The target is a bacterial RNA-binding S4 domain-containing protein.

Target sequence: MTDQSDKLFTARLADLVSLCERDGTYEFSSFLDERQCADAEQWCKTNTGSLRYRLWGGYENARRRMLAVYPDYCEEYVEGDYPFVCLTFTYRREDKLTHRDFLGTFMGMQLRREVIGDIVVGEGIAQAFVTEVAAKLITTTVSKIGRVGVKITDSKAFELEDAQKFMDISGTVASLRLDCTVGLAAHLSREKAAVLIRSEKVDVNHHTVSSVSHELKEGDVLSVRGCGRFILSGINGSTKKGRIHINLRKYI

Starting binder sequence: DYRELIRRNEEAREAVERAKRFARLAHAKGFPDARPEPRFYADGYRYRVTARMSDDGTVILEVERLN

A model of the two together, with the target as the first chain:
């Protein structure tokens, strides 16, 4: 993220806080990507004062989420009032549609990415979280995704939790350093992992990291060029020899 | 007028009661202009309820169809 883009984003977060303080009720961002969600989480820890905050995208582990900022008395109301809806698309199971097909259709309607949350694709069914305005446009104008006819409803709960596929990787590392973790993730020696890192072929949380000693935290997302994308999903204590048990989930 | 819809539809009644409770709480906290926006489904449509508390203690409701 560029320095100017970072300043604009944090200014928008500050505006949400100001509106919340003025109006005494919850305020919501647009849909944020994973990097923006990480930045918002970090920023809110020190910049929301007595206000509460929450990132939510419609289901557990949603990647694209909206930030809510709110006073404590709003806590039990905020989740139900996020200004997005889950659209459900149904089509013949023989027709193979992908995330790219859905996103391409929505972007072709000149919808901005900020109004589109996660798109989860199953067999003959897909579900997308979108703002209420985007939902109205999609439901009134879309009859096909690519060349595939679809039926659209906005009245079904999200049900595609299992459509996302991961491979679990468990192992031990000497420390939570980037080189150790890339080595486990990619089945590489620490030395070969260090070469990838120094060659700028590794991103952490959507930013290139060239420091082999960069310390990782639970929830960090690694992208390793030529190997894949991984979540550090668990840090599960130490062995008797002081190594650290970790779990990774690799996107399949 | 959405009174018949609210009378016959449980989700509509729950959304209205939630909006009223929030409006009373926001008013008591010094924010009478806060606007909860709970949603409900009825007859294949989505609706939004807003509520505020007037100075005389009356809760004013507005119901809007979203689709």
């Amino acid at each position: 993220m560029t320095d100017q883009s970072d300043k604009l984003f944090t200014a928008r977060l500050a505006d949400l806080v100001s509106l919340c303080e003025r109006d005494g009720t919850y305020e919501f961002s647009s849909f944020l990507d994973e990097r923006q969600c990480a930045d918002a989480e970090q920023w809110c820890k020190t910049n929301t004062g007595s206000l509460r905050y929450r990132l939510w995208g419609g289901y557990e582990n949603a990647r694209r989420r909206m930030l809510a900022v709110y006073p404590d008395y709003c806590e039990e109301y905020v989740e139900g009032d996020y200004p997005f809806v889950c659209l459900t698309f149904t089509y013949r199971r023989e027709d193979k549609l992908t995330h790219r097909d859905f996103l391409g259709t929505f972007m072709g309607m000149q919808l901005r990415r900020e109004v589109i949350g996660d798109i989860v694709v199953g067999e003959g069914i897909a579900q997308a979280f979108v703002t209420e305005v985007a939902a109205k446009l999609i439901t009134t104008t879309v009859s096909k995704i690519g060349r595939v006819g679809v039926k659209i409803t906005d009245s079904k709960a999200f049900e595609l939790e299992d459509a996302q596929k991961f491979m679990d990787i468990s192992g031990t590392v000497a420390s939570l350093r980037l080189d150790c973790t890339v080595g486990l993730a990619a089945h590489l020696s620490r030395e070969k992992a260090a070469v990838l890192i120094r060659s700028e072929k590794v991103d952490v949380n959507h930013h290139t990291v060239s420091s082999v000693s960069h310390e990782l935290k639970e929830g960090d997302v690694l992208s390793v060029r030529g190997c894949g994308r991984f979540i550090l999903s668990g840090i599960n204590g130490s062995t008797k020899k002081g190594r650290i048990h970790i779990n990774l989930r690799k996107y399949i | 007028d959405y009174r018949e819809l609210i009378r016959r539809n449980e989700e509509a009644r729950e959304a209205v009661e939630r909006a009223k409770r929030f409006a009373r709480l926001a008013h008591a906290k010094g924010f009478p202009d806060a606007r909860p926006e709970p949603r409900f489904y009825a007859d294949g449509y989505r609706y939004r309820v807003t509520a505020r508390m007037s100075d005389d203690g009356t809760v004013i409701l507005e119901v809007e169809r979203l689709n």

Every structure and outcome here comes from computing and comparing predicted complexes, and none is measured.

## Trial 1: K29H

We begin with K29H in the binder's second helix, and the variant is predicted to bind more weakly. Lys29 lies against the target's Tyr73, whereas with histidine the binder cannot be placed reliably. Lysine's long, flexible chain may suit that aromatic ring better. We keep the starting design.

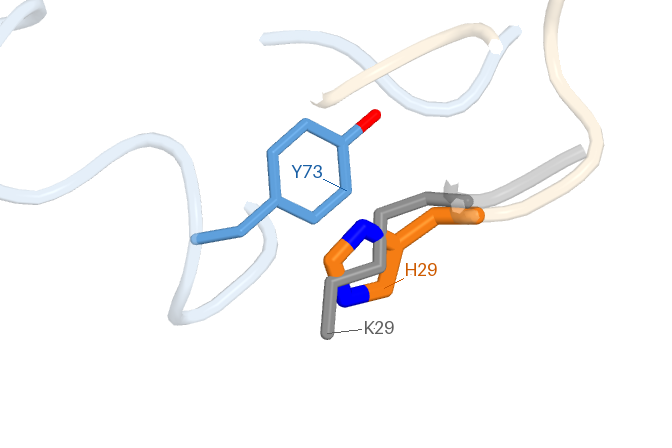
K29H beside target Tyr73, with the old side chain gray, the new one orange and the target's residues blue. In every panel, a dashed line is a polar contact in that particular model; the text goes by what most predictions agree on, which may be fewer bonds.

## Trial 2: R35H and R46Q

Together, R35H and R46Q weaken predicted binding. Binder Arg35, in a loop, only grazes target Tyr26, but Arg46, on the second strand, rests on target Val85 and forms salt bridges with Glu132 and Asp154. The variant's position is uncertain. Losing those charge pairs is a plausible cause, though we cannot separate the mutations.

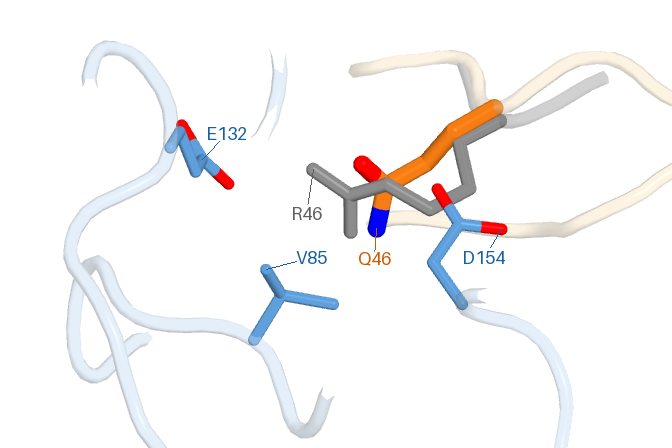
R46Q overlaid on the earlier design's pose, with target Val85, Glu132 and Asp154.

## Trial 3: R18Y and R39I

With R18Y and R39I, the design is predicted to bind more weakly. Arg18, on the binder's second helix, touches target Tyr77 and hydrogen-bonds to its backbone, while Arg39, on the first strand, pairs with target Glu132. No dependable complex emerges, and either missing arginine could be responsible.

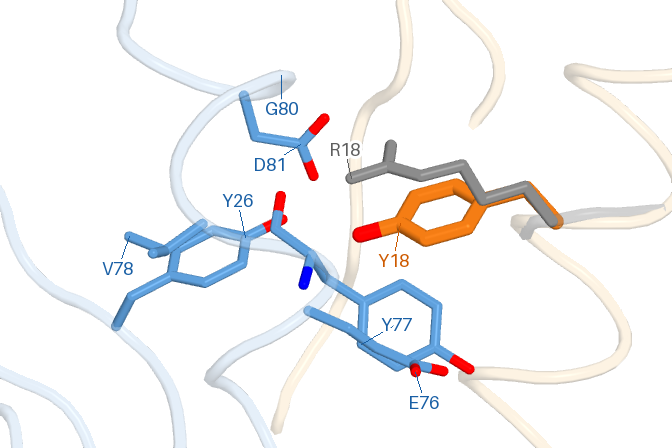
R18Y overlaid on the earlier design's pose, near target Glu76, Tyr77 and Asp81.

## Trial 4: S54T

S54T leaves predicted binding about the same. Threonine adds a methyl group on the binder's second strand, but neither residue keeps a contact with the target. We stay with the starting design.

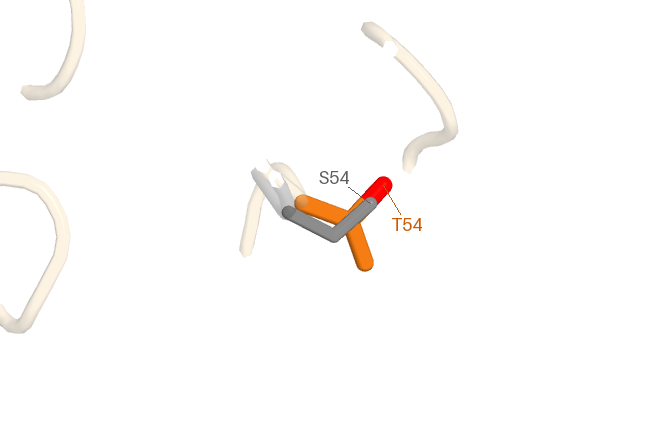
S54T, with no target residue near enough to draw.

## Trial 5: R18W

Now take R18W alone, which is predicted to bind more weakly. Tryptophan offers a broad ring in place of the arginine that hydrogen-bonds to target Tyr77, and the binder's placement becomes doubtful. Aromatic bulk seems a poor substitute for a flexible, charged chain here.

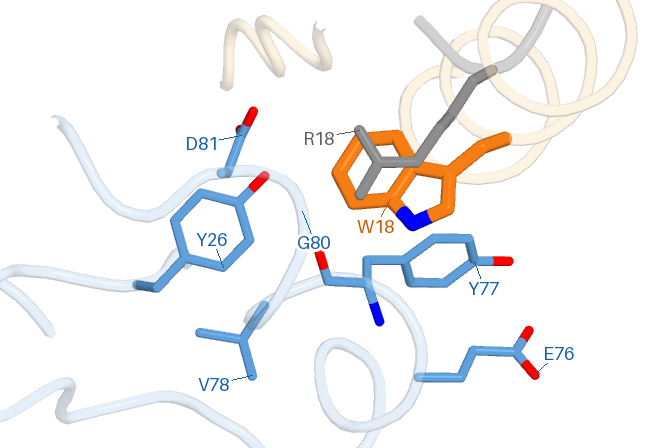
R18W near target Glu76, Tyr77, Val78 and Asp81.

## Trial 6: F22D and A23V

Next come F22D and A23V in the second helix, and this design is predicted to bind far more tightly. Binder Phe22 lies among target Tyr26, Tyr73, Cys74 and Tyr77. The smaller Asp22 keeps Cys74 and hydrogen-bonds to the backbone of target Glu75, while position 23 has no lasting contact before or after.

The wider interface shifts too. Binder Glu11 gains a salt bridge to target Lys156, Arg18 reaches target Val78, and Arg39 takes over from Glu37 in making a backbone hydrogen bond to target Asp81. Binder Ala34 and Tyr41 leave target Thr25 and Ser155, respectively. Removing the ring may let the binder settle differently, but valine could contribute as well. We carry both mutations forward.

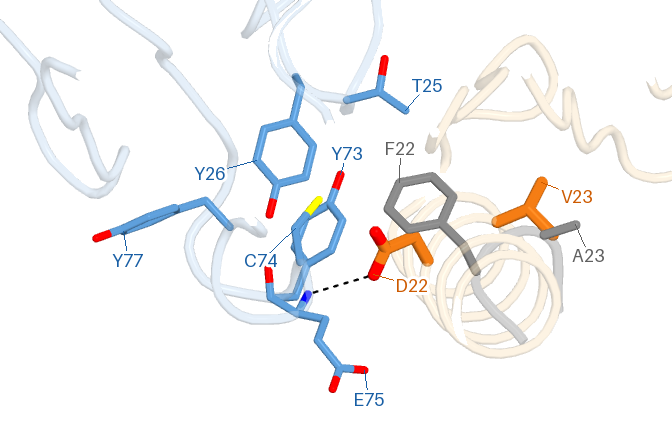
F22D and A23V, with target Tyr26, Tyr73, Cys74, Glu75 and Tyr77.

## Trial 7: L25Y and Y41D

Adding L25Y and Y41D makes predicted binding far weaker than for the best design so far. The binder's helical Leu25 sits against target Tyr73, and Tyr41, on the first strand, hydrogen-bonds to target Asp154 and touches Lys156. The variant has no trustworthy placement. Aspartate might repel Asp154, or the new tyrosine might crowd Tyr73.

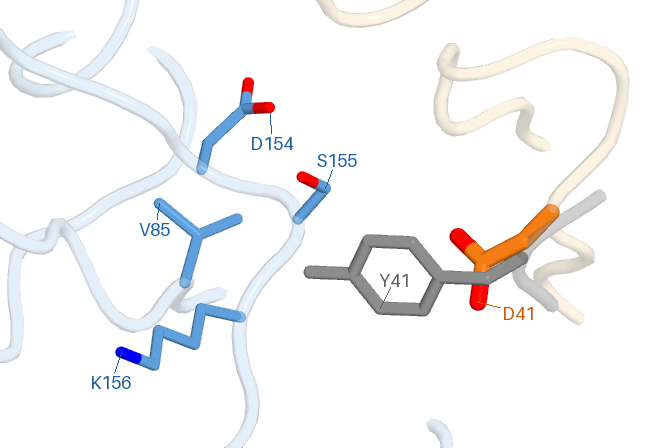
Y41D near target Val85, Asp154, Ser155 and Lys156.

## Trial 8: R21H and R39Y

The variant carrying R21H and R39Y is predicted to bind much more weakly. Binder Arg21, on the second helix, forms a salt bridge with target Glu75. Arg39 forms another with target Glu132 while lying along Asp81 and Pro83. The new contacts are uncertain, but removing two positive charges facing acidic residues is probably costly.

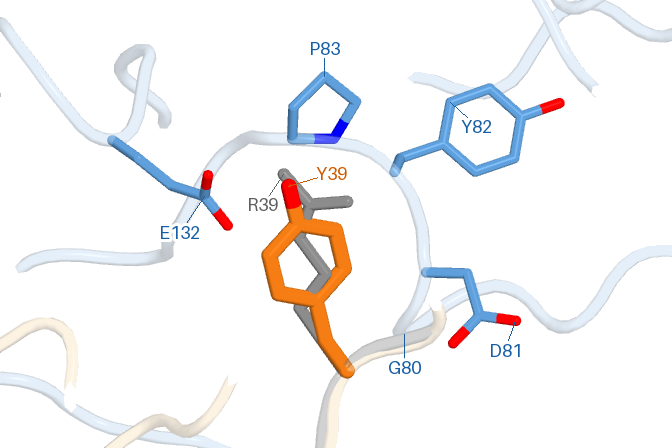
R39Y overlaid on the earlier design's pose, with target Asp81, Pro83 and Glu132.

## Trial 9: K29H

We return to K29H, now alongside Asp22 and Val23, and predicted binding weakens. Histidine still touches target Tyr73. Elsewhere, binder Glu11 and Tyr41 both lose target Lys156, and new contacts from Arg46 to target Phe84 and from Asn67 to target Asp154 apparently do not compensate. Lys29 stays.

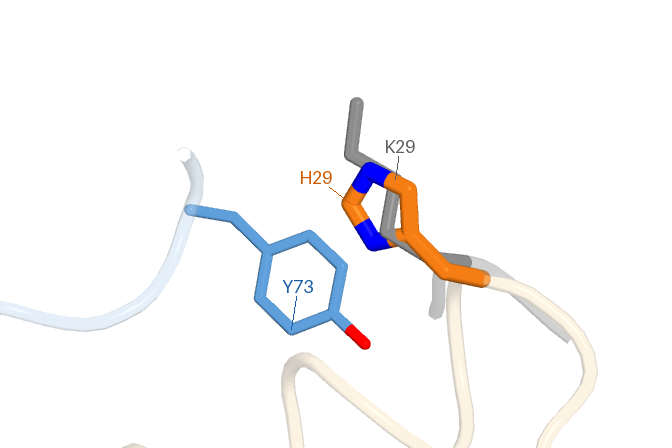
K29H next to target Tyr73.

## Trial 10: V23L and T58D

Predicted binding hardly moves with V23L and T58D. Neither binder position, on the second helix and third strand respectively, holds on to the target before or after. Binder Asn67 gains packing against target Asp154, while Arg18 loses target Val78. We keep neither mutation.

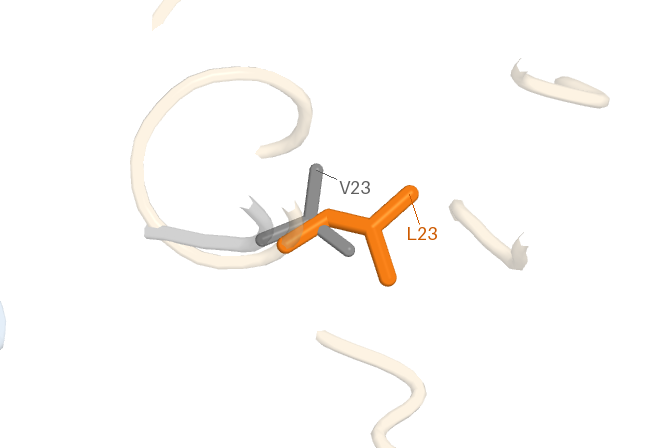
V23L, with no target residue close enough to show.

## Trial 11: H27V

With H27V, the binder is predicted to bind far more weakly. Neither side chain at this second-helix position steadily touches the target, so direct contacts do not explain it. Binder Glu11, Arg18 and Asp22 each lose a contact while Phe31 gains one, which may reflect a change in how the helix sits.

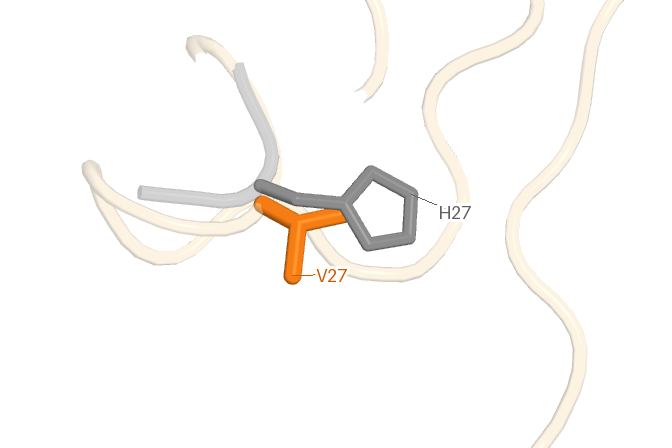
H27V, with no target residue within drawing range.

## Trial 12: D22I

D22I gives a design predicted to bind far more tightly. Isoleucine gives up aspartate's hydrogen bond to the backbone of target Glu75 and keeps the contact with Cys74. A likely reading is that this tyrosine-lined patch prefers a nonpolar side chain to a charge, provided it is more compact than phenylalanine. This becomes the best design so far.

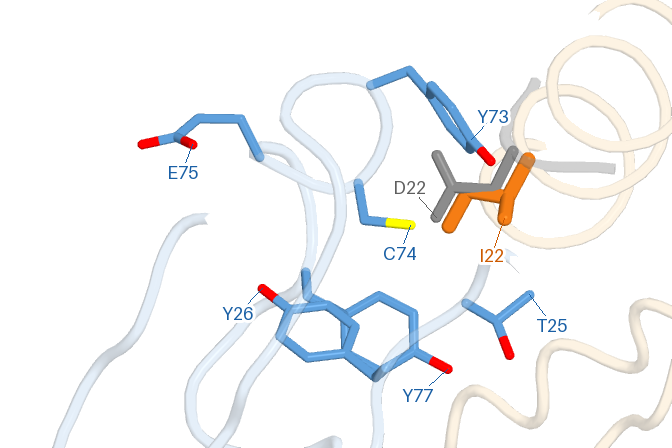
D22I among target Tyr26, Tyr73, Cys74, Glu75 and Tyr77.

## Trial 13: R46V

After R46V, predicted binding is much weaker. Binder Arg46 hydrogen-bonds to the backbones of target Gly80 and Tyr82, rests on Val85 and pairs with Glu132. Valine merely brushes target Asp154, and binder Tyr41 loses its hydrogen bond there. The site appears to need arginine's reach and polar tip.

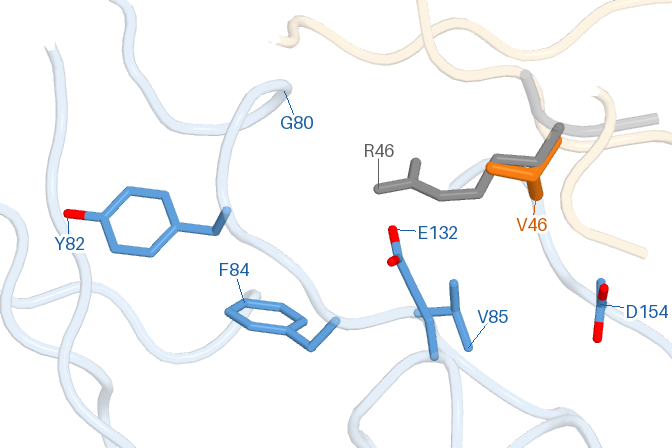
R46V with target Gly80, Tyr82, Val85, Glu132 and Asp154.

## Trial 14: R18K

The R18K variant is predicted to bind more weakly. Lysine preserves the salt bridge that binder Arg18 now makes with target Asp81, but loses the packing against Glu76, Tyr77 and Val78. Binder Glu11 and Tyr41 lose contacts too. Charge alone seems insufficient, and arginine's flat end probably supplies useful surface.

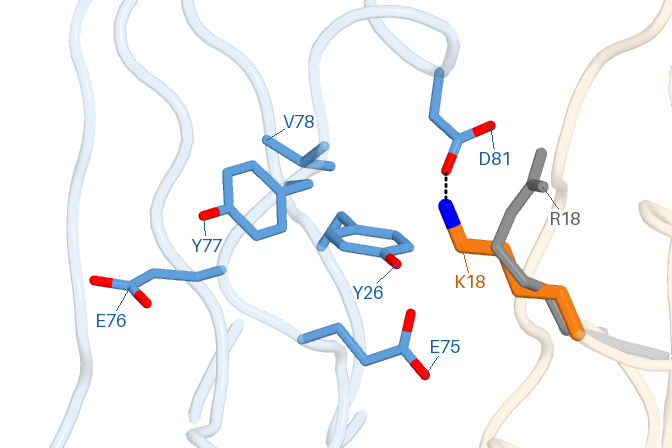
R18K beside target Glu76, Tyr77, Val78 and Asp81.

## Trial 15: E37P

In a binder loop, E37P sharply weakens predicted binding. Glu37 has no persistent partner at this stage, and proline adds a contact with target Tyr26. However, the neighboring Pro36 and Arg39 lose their packing against target Thr25 and Asp81, respectively. Proline's rigid backbone may distort the loop.

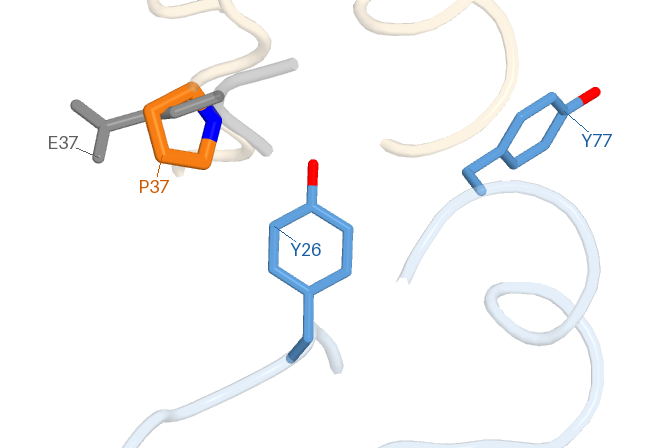
E37P near target Tyr26 and Tyr77.

## Trial 16: R39N and N67H

Combine R39N with N67H, and the design is predicted to bind far more weakly. Binder Asn39 retains the backbone hydrogen bond to target Asp81, but loses arginine's packing and its salt bridge to Glu132. At the binder's end, His67 keeps the hydrogen bond to target Asp154 and adds packing. That points toward position 39, without isolating it.

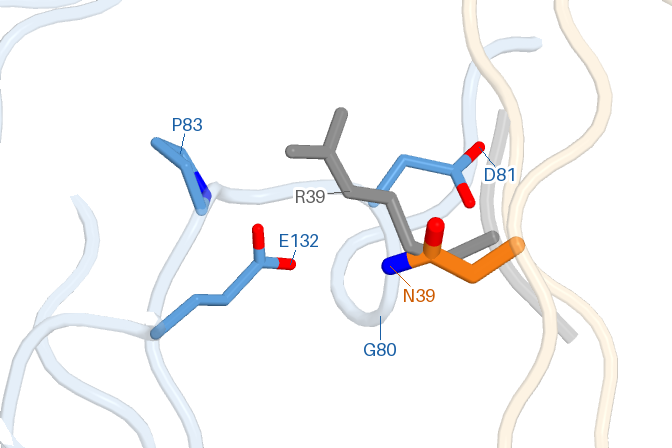
R39N with target Gly80, Asp81, Pro83 and Glu132.

## Trial 17: K29R

K29R is predicted to bind about as tightly as the best design so far. Arginine maintains the contact with target Tyr73 and adds a salt bridge to Asp72. Such pairs can bring little when water competes for both charges, which may apply here. We retain lysine.

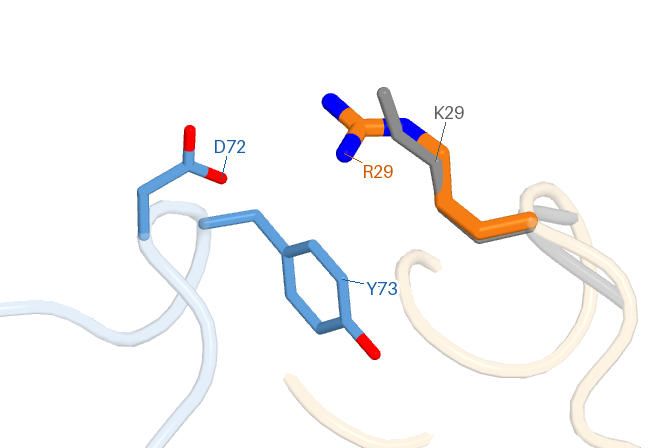
K29R beside target Asp72 and Tyr73.

## Trial 18: F31H and P38A

The loop mutations F31H and P38A leave predicted binding essentially unchanged. Binder Phe31 covers target Arg22, Asp23 and Gly24, whereas histidine keeps Gly24 and hydrogen-bonds to the backbone of Arg22, perhaps an even trade. Either residue at binder position 38 only skims target Asp81. Neither mutation is carried forward.

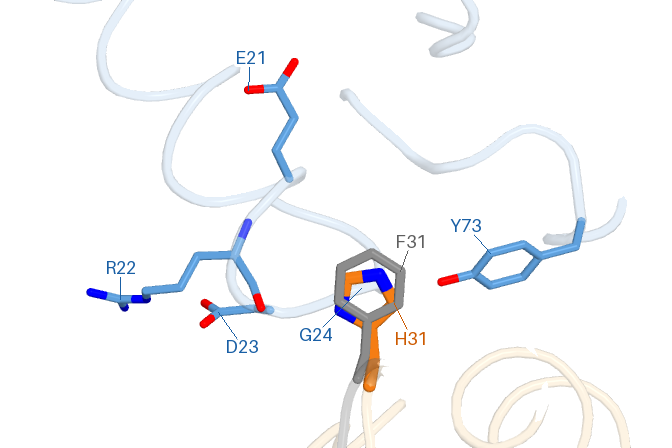
F31H near target Arg22, Asp23 and Gly24.

## What this target wants

The best design overall comes from trial 12. It differs from the start by F22I and A23V and is predicted to bind far more tightly, with a confidently modelled interface.

Final binder sequence: DYRELIRRNEEAREAVERAKRIVRLAHAKGFPDARPEPRFYADGYRYRVTARMSDDGTVILEVERLN

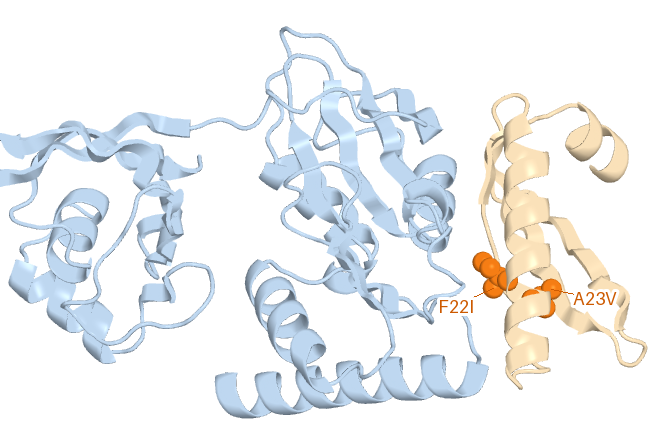
The final complex, with the target pale blue, the binder pale orange and side chains that differ from the start as orange spheres.

The predictions favor arginines at binder positions 18, 39 and 46, where they combine packing with salt bridges to target Asp81 or Glu132. They favor a compact nonpolar residue at 22, with isoleucine against target Cys74. Around these, binder Leu25 and a long basic residue at 29 meet target Tyr73, Tyr41 hydrogen-bonds to target Asp154, and Glu11 and Arg21 pair with target Lys156 and Glu76, respectively.

The same predictions argue against shorter or aromatic replacements for the three central arginines, and against histidine at binder position 29. They also disfavor valine at 27 and proline at 37, so even a binder residue with no steady hold on the target can be worth preserving.